Side-chain changes in a minibinder against S-formylglutathione hydrolase FrmB

The target was the S-formylglutathione hydrolase FrmB from Bacillota, or possibly one domain of it. Its site combined loops and helices, with hydrophobic side chains lying near charged ones.

Target sequence: MALNHITFYSKLMEMEMGIDVIIPENKWGYSLAERPKDYKYPVLWLLCGGGFDYTDWQRYTAIELYAAQAGIAVVMPSAYYSGYMDTIHGDYKYFSVITDEISKLAVKLFPLSEKREDNFVAGFSMGGYGAFKWAMHNPEKFRCCGVFSGPIGIVPHEPVHYKENEIGLREDENEPCPEGFKTMIAAFGSAKDRRNTQDDNFYMIEQHLKKHTDLPEFYISTGQEDAIAFDNYNQAEWMHRAGLEFIDIRDHGRHNWEYCDKKVKEFLEWIPLKNVFKMEEA

Starting 66-residue binder: MRTAAEMEERMNRLLERKRERPSLFVAFQLSLLDHEIFGSGDEALGAKFLRNLAAVQDEAARRRAQ

Predicted structure:
Amino acid sequence: MALNHITFYSKLMEMEMGIDVIIPENKWGYSLAERPKDYKYPVLWLLCGGGFDYTDWQRYTAIELYAAQAGIAVVMPSAYYSGYMDTIHGDYKYFSVITDEISKLAVKLFPLSEKREDNFVAGFSMGGYGAFKWAMHNPEKFRCCGVFSGPIGIVPHEPVHYKENEIGLREDENEPCPEGFKTMIAAFGSAKDRRNTQDDNFYMIEQHLKKHTDLPEFYISTGQEDAIAFDNYNQAEWMHRAGLEFIDIRDHGRHNWEYCDKKVKEFLEWIPLKNVFKMEEA
Amino acid sequence: MRTAAEMEERMNRLLERKRERPSLFVAFQLSLLDHEIFGSGDEALGAKFLRNLAAVQDEAARRRAQ
Repeated sequence: MALNHITFYSKLMEMEMGIDVIIPENKWGYSLAERPKDYKYPVLWLLCGGGFDYTDWQRYTAIELYAAQAGIAVVMPSAYYSGYMDTIHGDYKYFSVITDEISKLAVKLFPLSEKREDNFVAGFSMGGYGAFKWAMHNPEKFRCCGVFSGPIGIVPHEPVHYKENEIGLREDENEPCPEGFKTMIAAFGSAKDRRNTQDDNFYMIEQHLKKHTDLPEFYISTGQEDAIAFDNYNQAEWMHRAGLEFIDIRDHGRHNWEYCDKKVKEFLEWIPLKNVFKMEEA
Repeated sequence: MRTAAEMEERMNRLLERKRERPSLFVAFQLSLLDHEIFGSGDEALGAKFLRNLAAVQDEAARRRAQ
């Protein structure tokens, strides 16, 4: 198992940034030195929750073990409180850094497949919003997308249960910023800045369905004991009525890393991995 | 640094707001409070939080079905 910690200078952010990359191997069978020269790994692009960084999937889950068992490389960027957005204020281009700069960097540094059939994206909480958004932004890049306790509907849209100011973003910046999410909400700007853009996932669903885009397969999961469960389940009902096809998991769990550890393991077991260099089983 | 009483008071306020109208923002604040309550190790308050949250979500589901 090669765990790679990379610090690089981001031109888009004009600062140093970190990512972690897992390259799978089984110490009992294959090492990285035994890999065929031209082999390219399938890739999971794995997004952390709000207020977390590139280290947290490893610190709070068994993702390295699951990656080794599946034979998949994993790329884990940082997003802190950016919501995986290019911010309205401060010119912090977190979505562009991850989707363009980091995605290209990782492929140049490591033998990662660029084939759609070998590329997957997933995330926890705000990382679930980010993963869904990236899949809608680049549907041709990804075979499957996983959303674990993710608030797909951060940007207001008119789902059955939500009205204009109840979905997380203020309608405009003159409205009070809620105390619990002040930093994150300030970075997002307002609902009127984001509505009908690529940051509006429900708008993007409608556009892709109208165009008959060949979308990734979606695996969307929220635990019943999660405080966002009712909201997420109502949004899932709207997505079903809109005609989006997805796996809709409503099992037991809270909004925590323990649930996401379970879900990333189940997601890796569910995805159709076809081009795996076989690691010896332990 | 909230006490158990302060956490319970906040729980009651957030759950009442959730009853009054659905809100993803209120649900996120409840998720933060979940982490605070369970991180405190207060098992009785944790169980109370889950029961009360489930009751509010069940009530909302029943009203939607009507």

At the start, the binder's second helix lay against target Phe181, Ile228, Arg254 and His255, and its third helix reached target Phe230. All structures and outcomes here were computed rather than measured, with each effect drawn from a comparison of predicted interfaces. Each mutant was made from the parent sequence, meaning the best design up to that point.

With R64S, in the third helix, the binder was expected to bind about as tightly as before. Binder Arg64 had touched target Asn234 while sitting near the like charge of target Arg241. Serine only grazed target Phe230, so relief from repulsion may have offset the lost packing. The mutation was not kept.

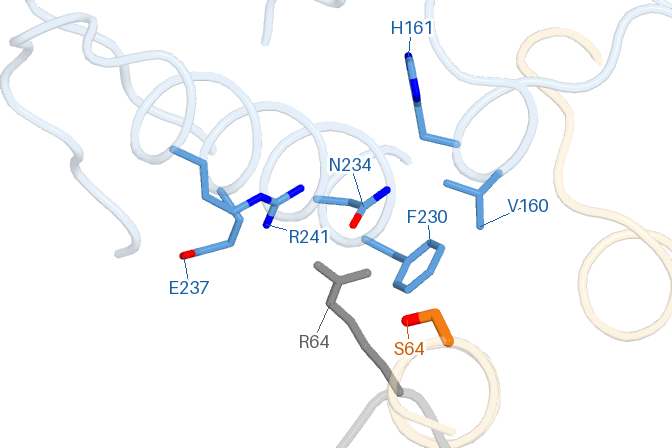
R64S is shown near target Phe230, Asn234 and Arg241, with the old side chain gray, the new one orange and target residues blue. Here and below, any dashes link polar atoms that lie close in one sampled model; only those that persist from model to model count as bonds in the text.

Benchmarked against the parent sequence, the F25K mutant ranked far lower for predicted binding. Binder Phe25, in the second helix, had rested against target Pro178, Phe181 and Ile185. The mutant could not be placed reliably, plausibly because a charged lysine suited that greasy patch poorly.

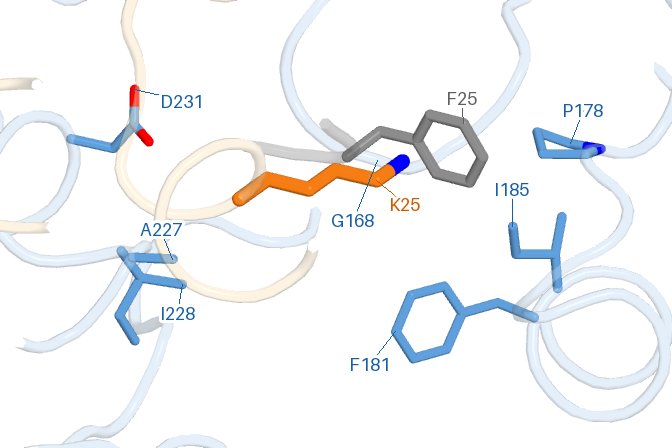
F25K is laid onto the earlier design's pose, near target Pro178, Phe181 and Ile185.

Following R17K, F25Y and F38D, the target was predicted to be bound better than by the parent sequence. In the first helix, Lys17 formed a salt bridge with target Asp172, where arginine had made no steady contact. Binder Tyr25 kept target Phe181 and Ile185, spread along the loop from Leu169 to Asp172, and hydrogen-bonded to the target backbone at Gly168 and Glu175. In the second helix, Asp38 added a salt bridge to target Arg254. No single mutation could be credited, and all three were carried forward.

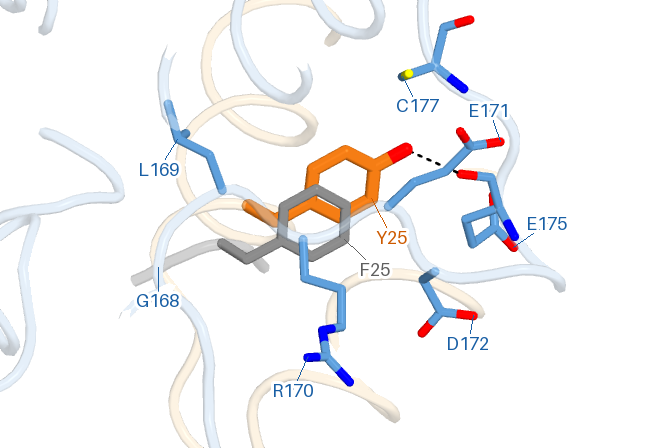
F25Y is shown beside target Gly168 through Asp172, Glu175 and Cys177.

With K17Q, the binder was expected to bind less tightly. Neutral glutamine lost the salt bridge to target Asp172, the pose shifted, and binder Arg10 and Arg13 lost their bridges to target Glu175. The lysine's charge probably helped hold the first helix against this acidic stretch, and Lys17 stayed.

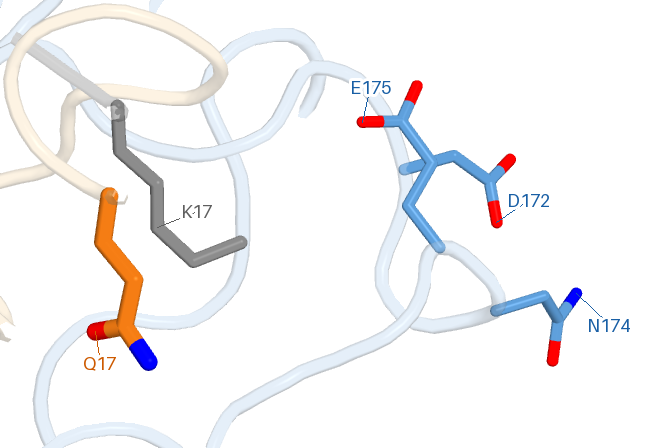
K17Q is shown with target Asp172, Asn174 and Glu175.

Set against the parent sequence, the S31V mutant ranked far higher for predicted binding. Both side chains touched target His255 from the second helix, but valine offered the ring more nonpolar surface, which may have improved the fit. The pose also moved: first-helix contacts with target Glu175 went, binder Arg21 gained a salt bridge to target Glu166, and Arg21 and Tyr25 hydrogen-bonded to the target backbone at His161 and Ile154, respectively. This mutant became the parent sequence.

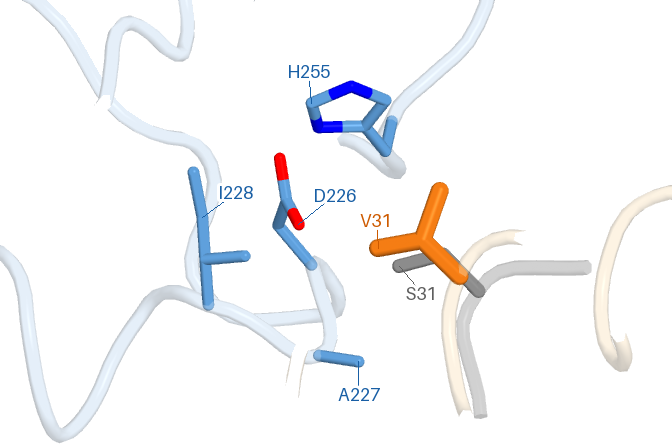
S31V is shown with target Asp226, Ala227, Ile228 and His255.

After D34Y, in the second helix, the target was predicted to be bound far worse. Binder Asp34 had formed a salt bridge with target Arg254, whereas tyrosine merely leaned on it. The binder shifted, regaining bridges to target Glu175 but losing the hydrogen bonds to target His161 and Ile154. The charge pair may have helped anchor the pose, and Asp34 was retained.

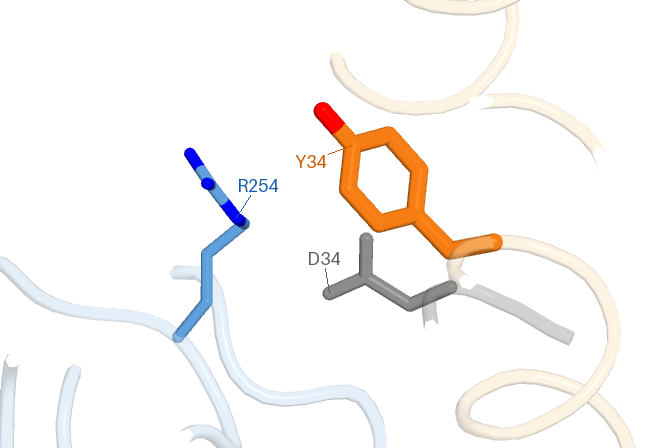
D34Y is shown next to target Arg254.

With S23Y, L24F and F28M, the binder was expected to bind far less tightly. In the loop before the second helix, Ser23 had made a backbone hydrogen bond to target Asp231, while tyrosine just brushed target Glu166. Binder Leu24 and Phe28 had both nestled against target Pro151, Ile154 and Ile228. Phe24 lost Ile228, and Met28 made only glancing contacts. Poorer hydrophobic packing was a likely cause, though the blame could not be divided, and none of the three was kept.

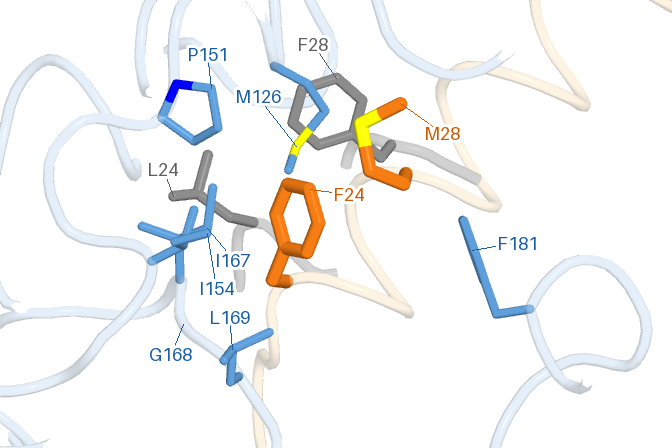
L24F and F28M are shown among target Pro151, Ile154, Ile167 and Phe181.

Compared with the parent sequence, the mutant carrying A27R, V31I and D38L ranked far lower for predicted binding. Along the second helix, Ala27 had touched target Ile228, Val31 had met target His255, and Asp38 had paired with target Arg254. No dependable pose emerged, so crowding by the long, charged Arg27 was only a guess at the cause. The parent sequence stood.

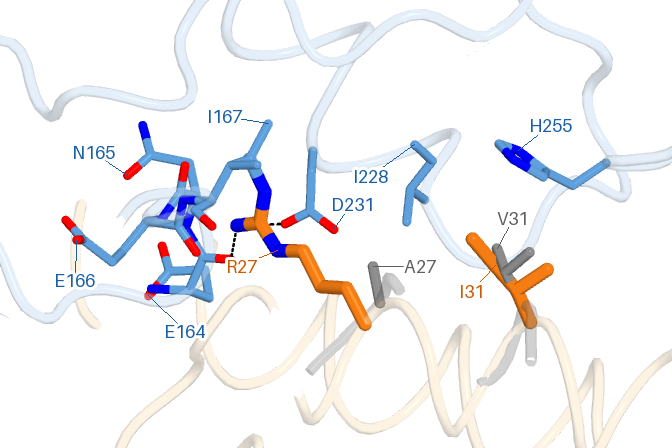
A27R and V31I are shown with target Ile167, Ile228, Asp231 and His255.

Following Y25R, the target was predicted to be held far more weakly. Binder Tyr25 had hydrogen-bonded to the backbone of target Ile154 and lain among Tyr162, Ile167, Leu169, Phe181 and Met184. Arginine engaged only Leu169. As with lysine earlier, a flexible, charged chain seemed a poor substitute for an aromatic ring, and tyrosine remained.

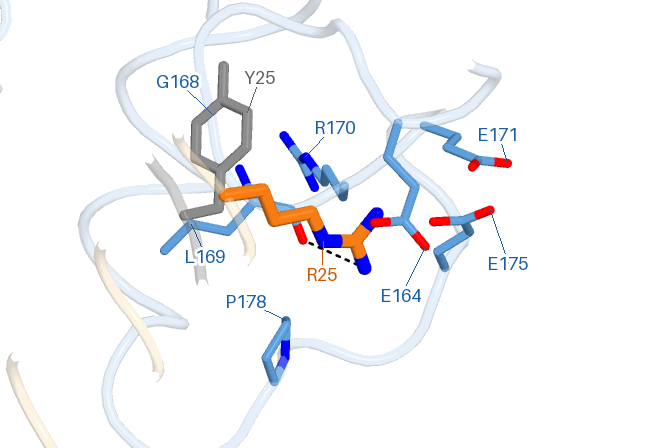
Y25R is shown near target Gly168, Leu169, Arg170 and Glu171.

With F28Y and D34E, the binder was expected to bind less tightly. Binder Glu34 preserved the salt bridge to target Arg254, but Tyr28 only skimmed target Ser125 and Ile228, giving up phenylalanine's broader packing. That suggested the added hydroxyl fitted badly, although the longer acid could also have contributed. Both mutations were dropped.

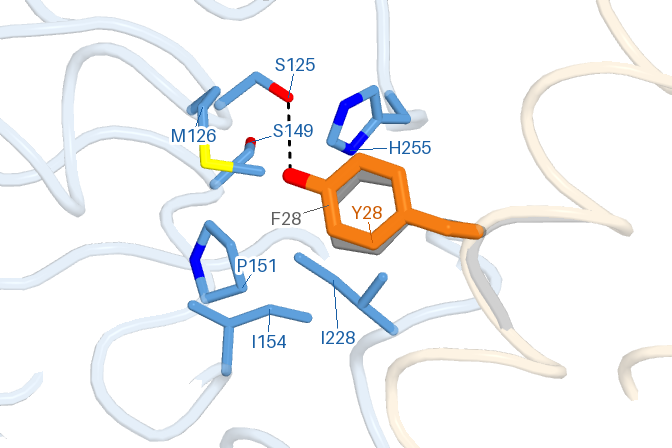
F28Y is shown among target Ser125, Pro151, Ile154, Ile228 and His255.

Benchmarked against the parent sequence, the mutant with D38F and R64A ranked higher for predicted binding. Binder position 38 returned to phenylalanine, trading its salt bridge with target Arg254 for packing. Binder Ala64 gave up a hydrogen bond to target Asn234, removed the like charge near target Arg241 and settled against target Phe230. Binder Gln57 also gained a hydrogen bond to the backbone of target Ala229. Either mutation might have driven the gain, and both were carried forward.

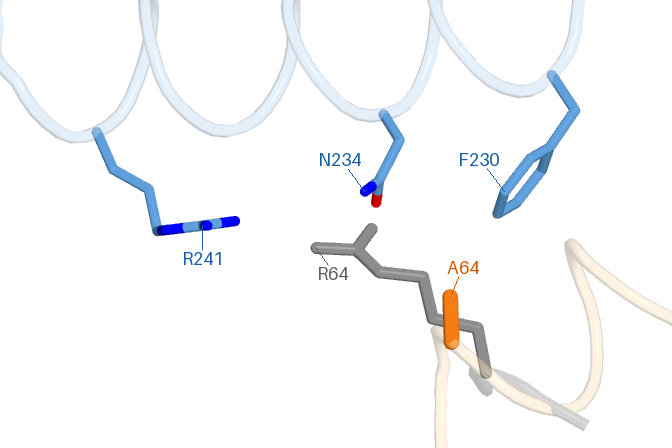
R64A is shown with target Phe230, Asn234 and Arg241.

After Y25I, L53S and Q57W, the target was predicted to be bound far worse. Binder Ile25 reached only target Gly168 and Pro178. In the third helix, Ser53 lost leucine's contact with target Ala227. Trp57 touched target Ala227 and Phe230 but lacked glutamine's hydrogen bonds to the backbone of Asp226, Ala229 and Phe230. Any of these losses could have mattered, and the set was discarded.

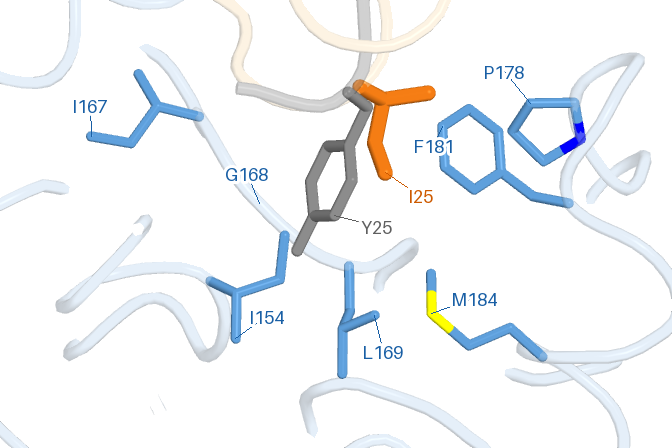
Y25I is shown with target Ile154, Gly168, Pro178 and Phe181.

With E20R, Y25R and A60I, the binder was expected to bind far less tightly. Glu20, in the first helix, had had no steady partner, while Ala60, in the third, had touched target Phe230. The mutant's placement was too uncertain to read contacts from, and it was not kept. Y25R had been very costly alone, so the result said little about the other two mutations.

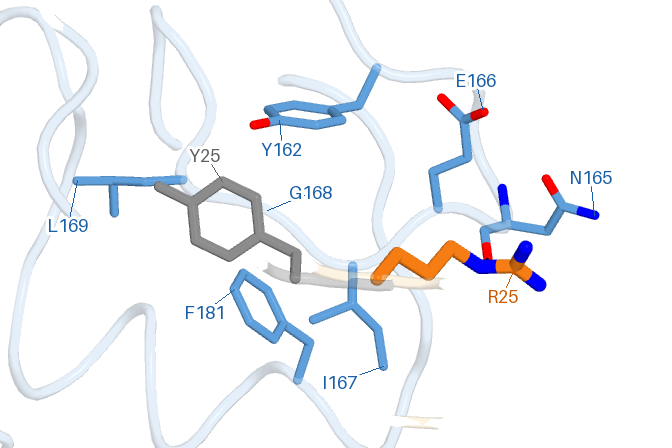
Y25R is shown with target Tyr162, Ile167, Leu169 and Phe181.

Relative to the parent sequence, the G46H mutant ranked lower for predicted binding. Histidine reached target Arg254 from the third helix, where glycine had made no lasting contact. However, binder Tyr25 lost its hold on target Ile154, and binder Leu24 left target Gly153. Those losses apparently outweighed the new contact and renewed salt bridges to target Glu175, so Gly46 stayed.

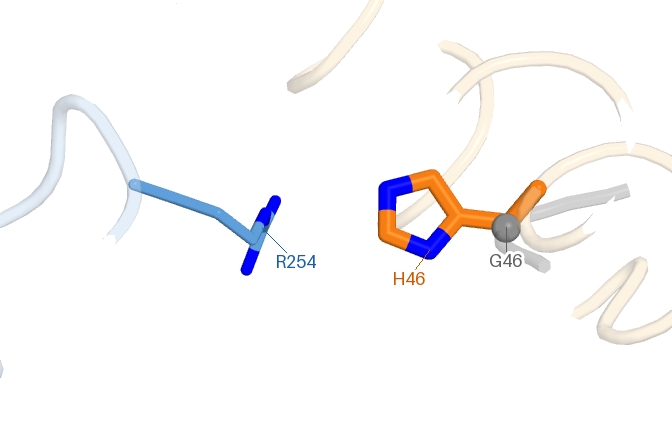
G46H is shown beside target Arg254.

The best design overall differed from the start by R17K, F25Y, S31V and R64A. It ranked far above the start for predicted binding, with a confidently modelled interface.

Final sequence: MRTAAEMEERMNRLLEKKRERPSLYVAFQLVLLDHEIFGSGDEALGAKFLRNLAAVQDEAARRAAQ

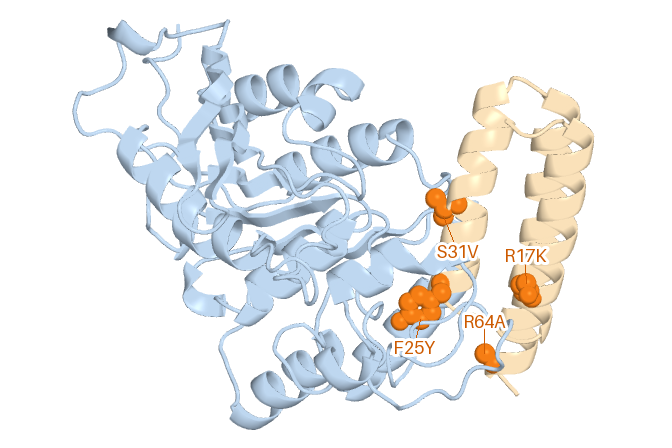
The whole final complex is shown with the target pale blue, the binder pale orange and the side chains that differ from the start as orange spheres.

For this target, the predictions favored a largely hydrophobic face on the binder's second helix. Leu24 and Phe28 met target Pro151 and Ile228, a small Ala27 sat beside Ile228, and valine suited position 31 against target His255. Position 25 appeared to need an aromatic ring, with tyrosine combining packing and a hydrogen bond to the target backbone.

Around that core, the favored design paired binder Asp34 with target Arg254, binder Lys18 with target Asp231 and binder Arg21 with target Glu166, and it kept lysine at 17. Its third helix used Gln57 to hydrogen-bond to the target backbone and alanines to cover target Phe230. The predictions argued against positive charge at 25, tyrosine in place of the acid at 34 and histidine at 46. Less certainly, since those mutations came in groups, they also disfavored more bulk at 24, 27 or 57 and replacing Phe28.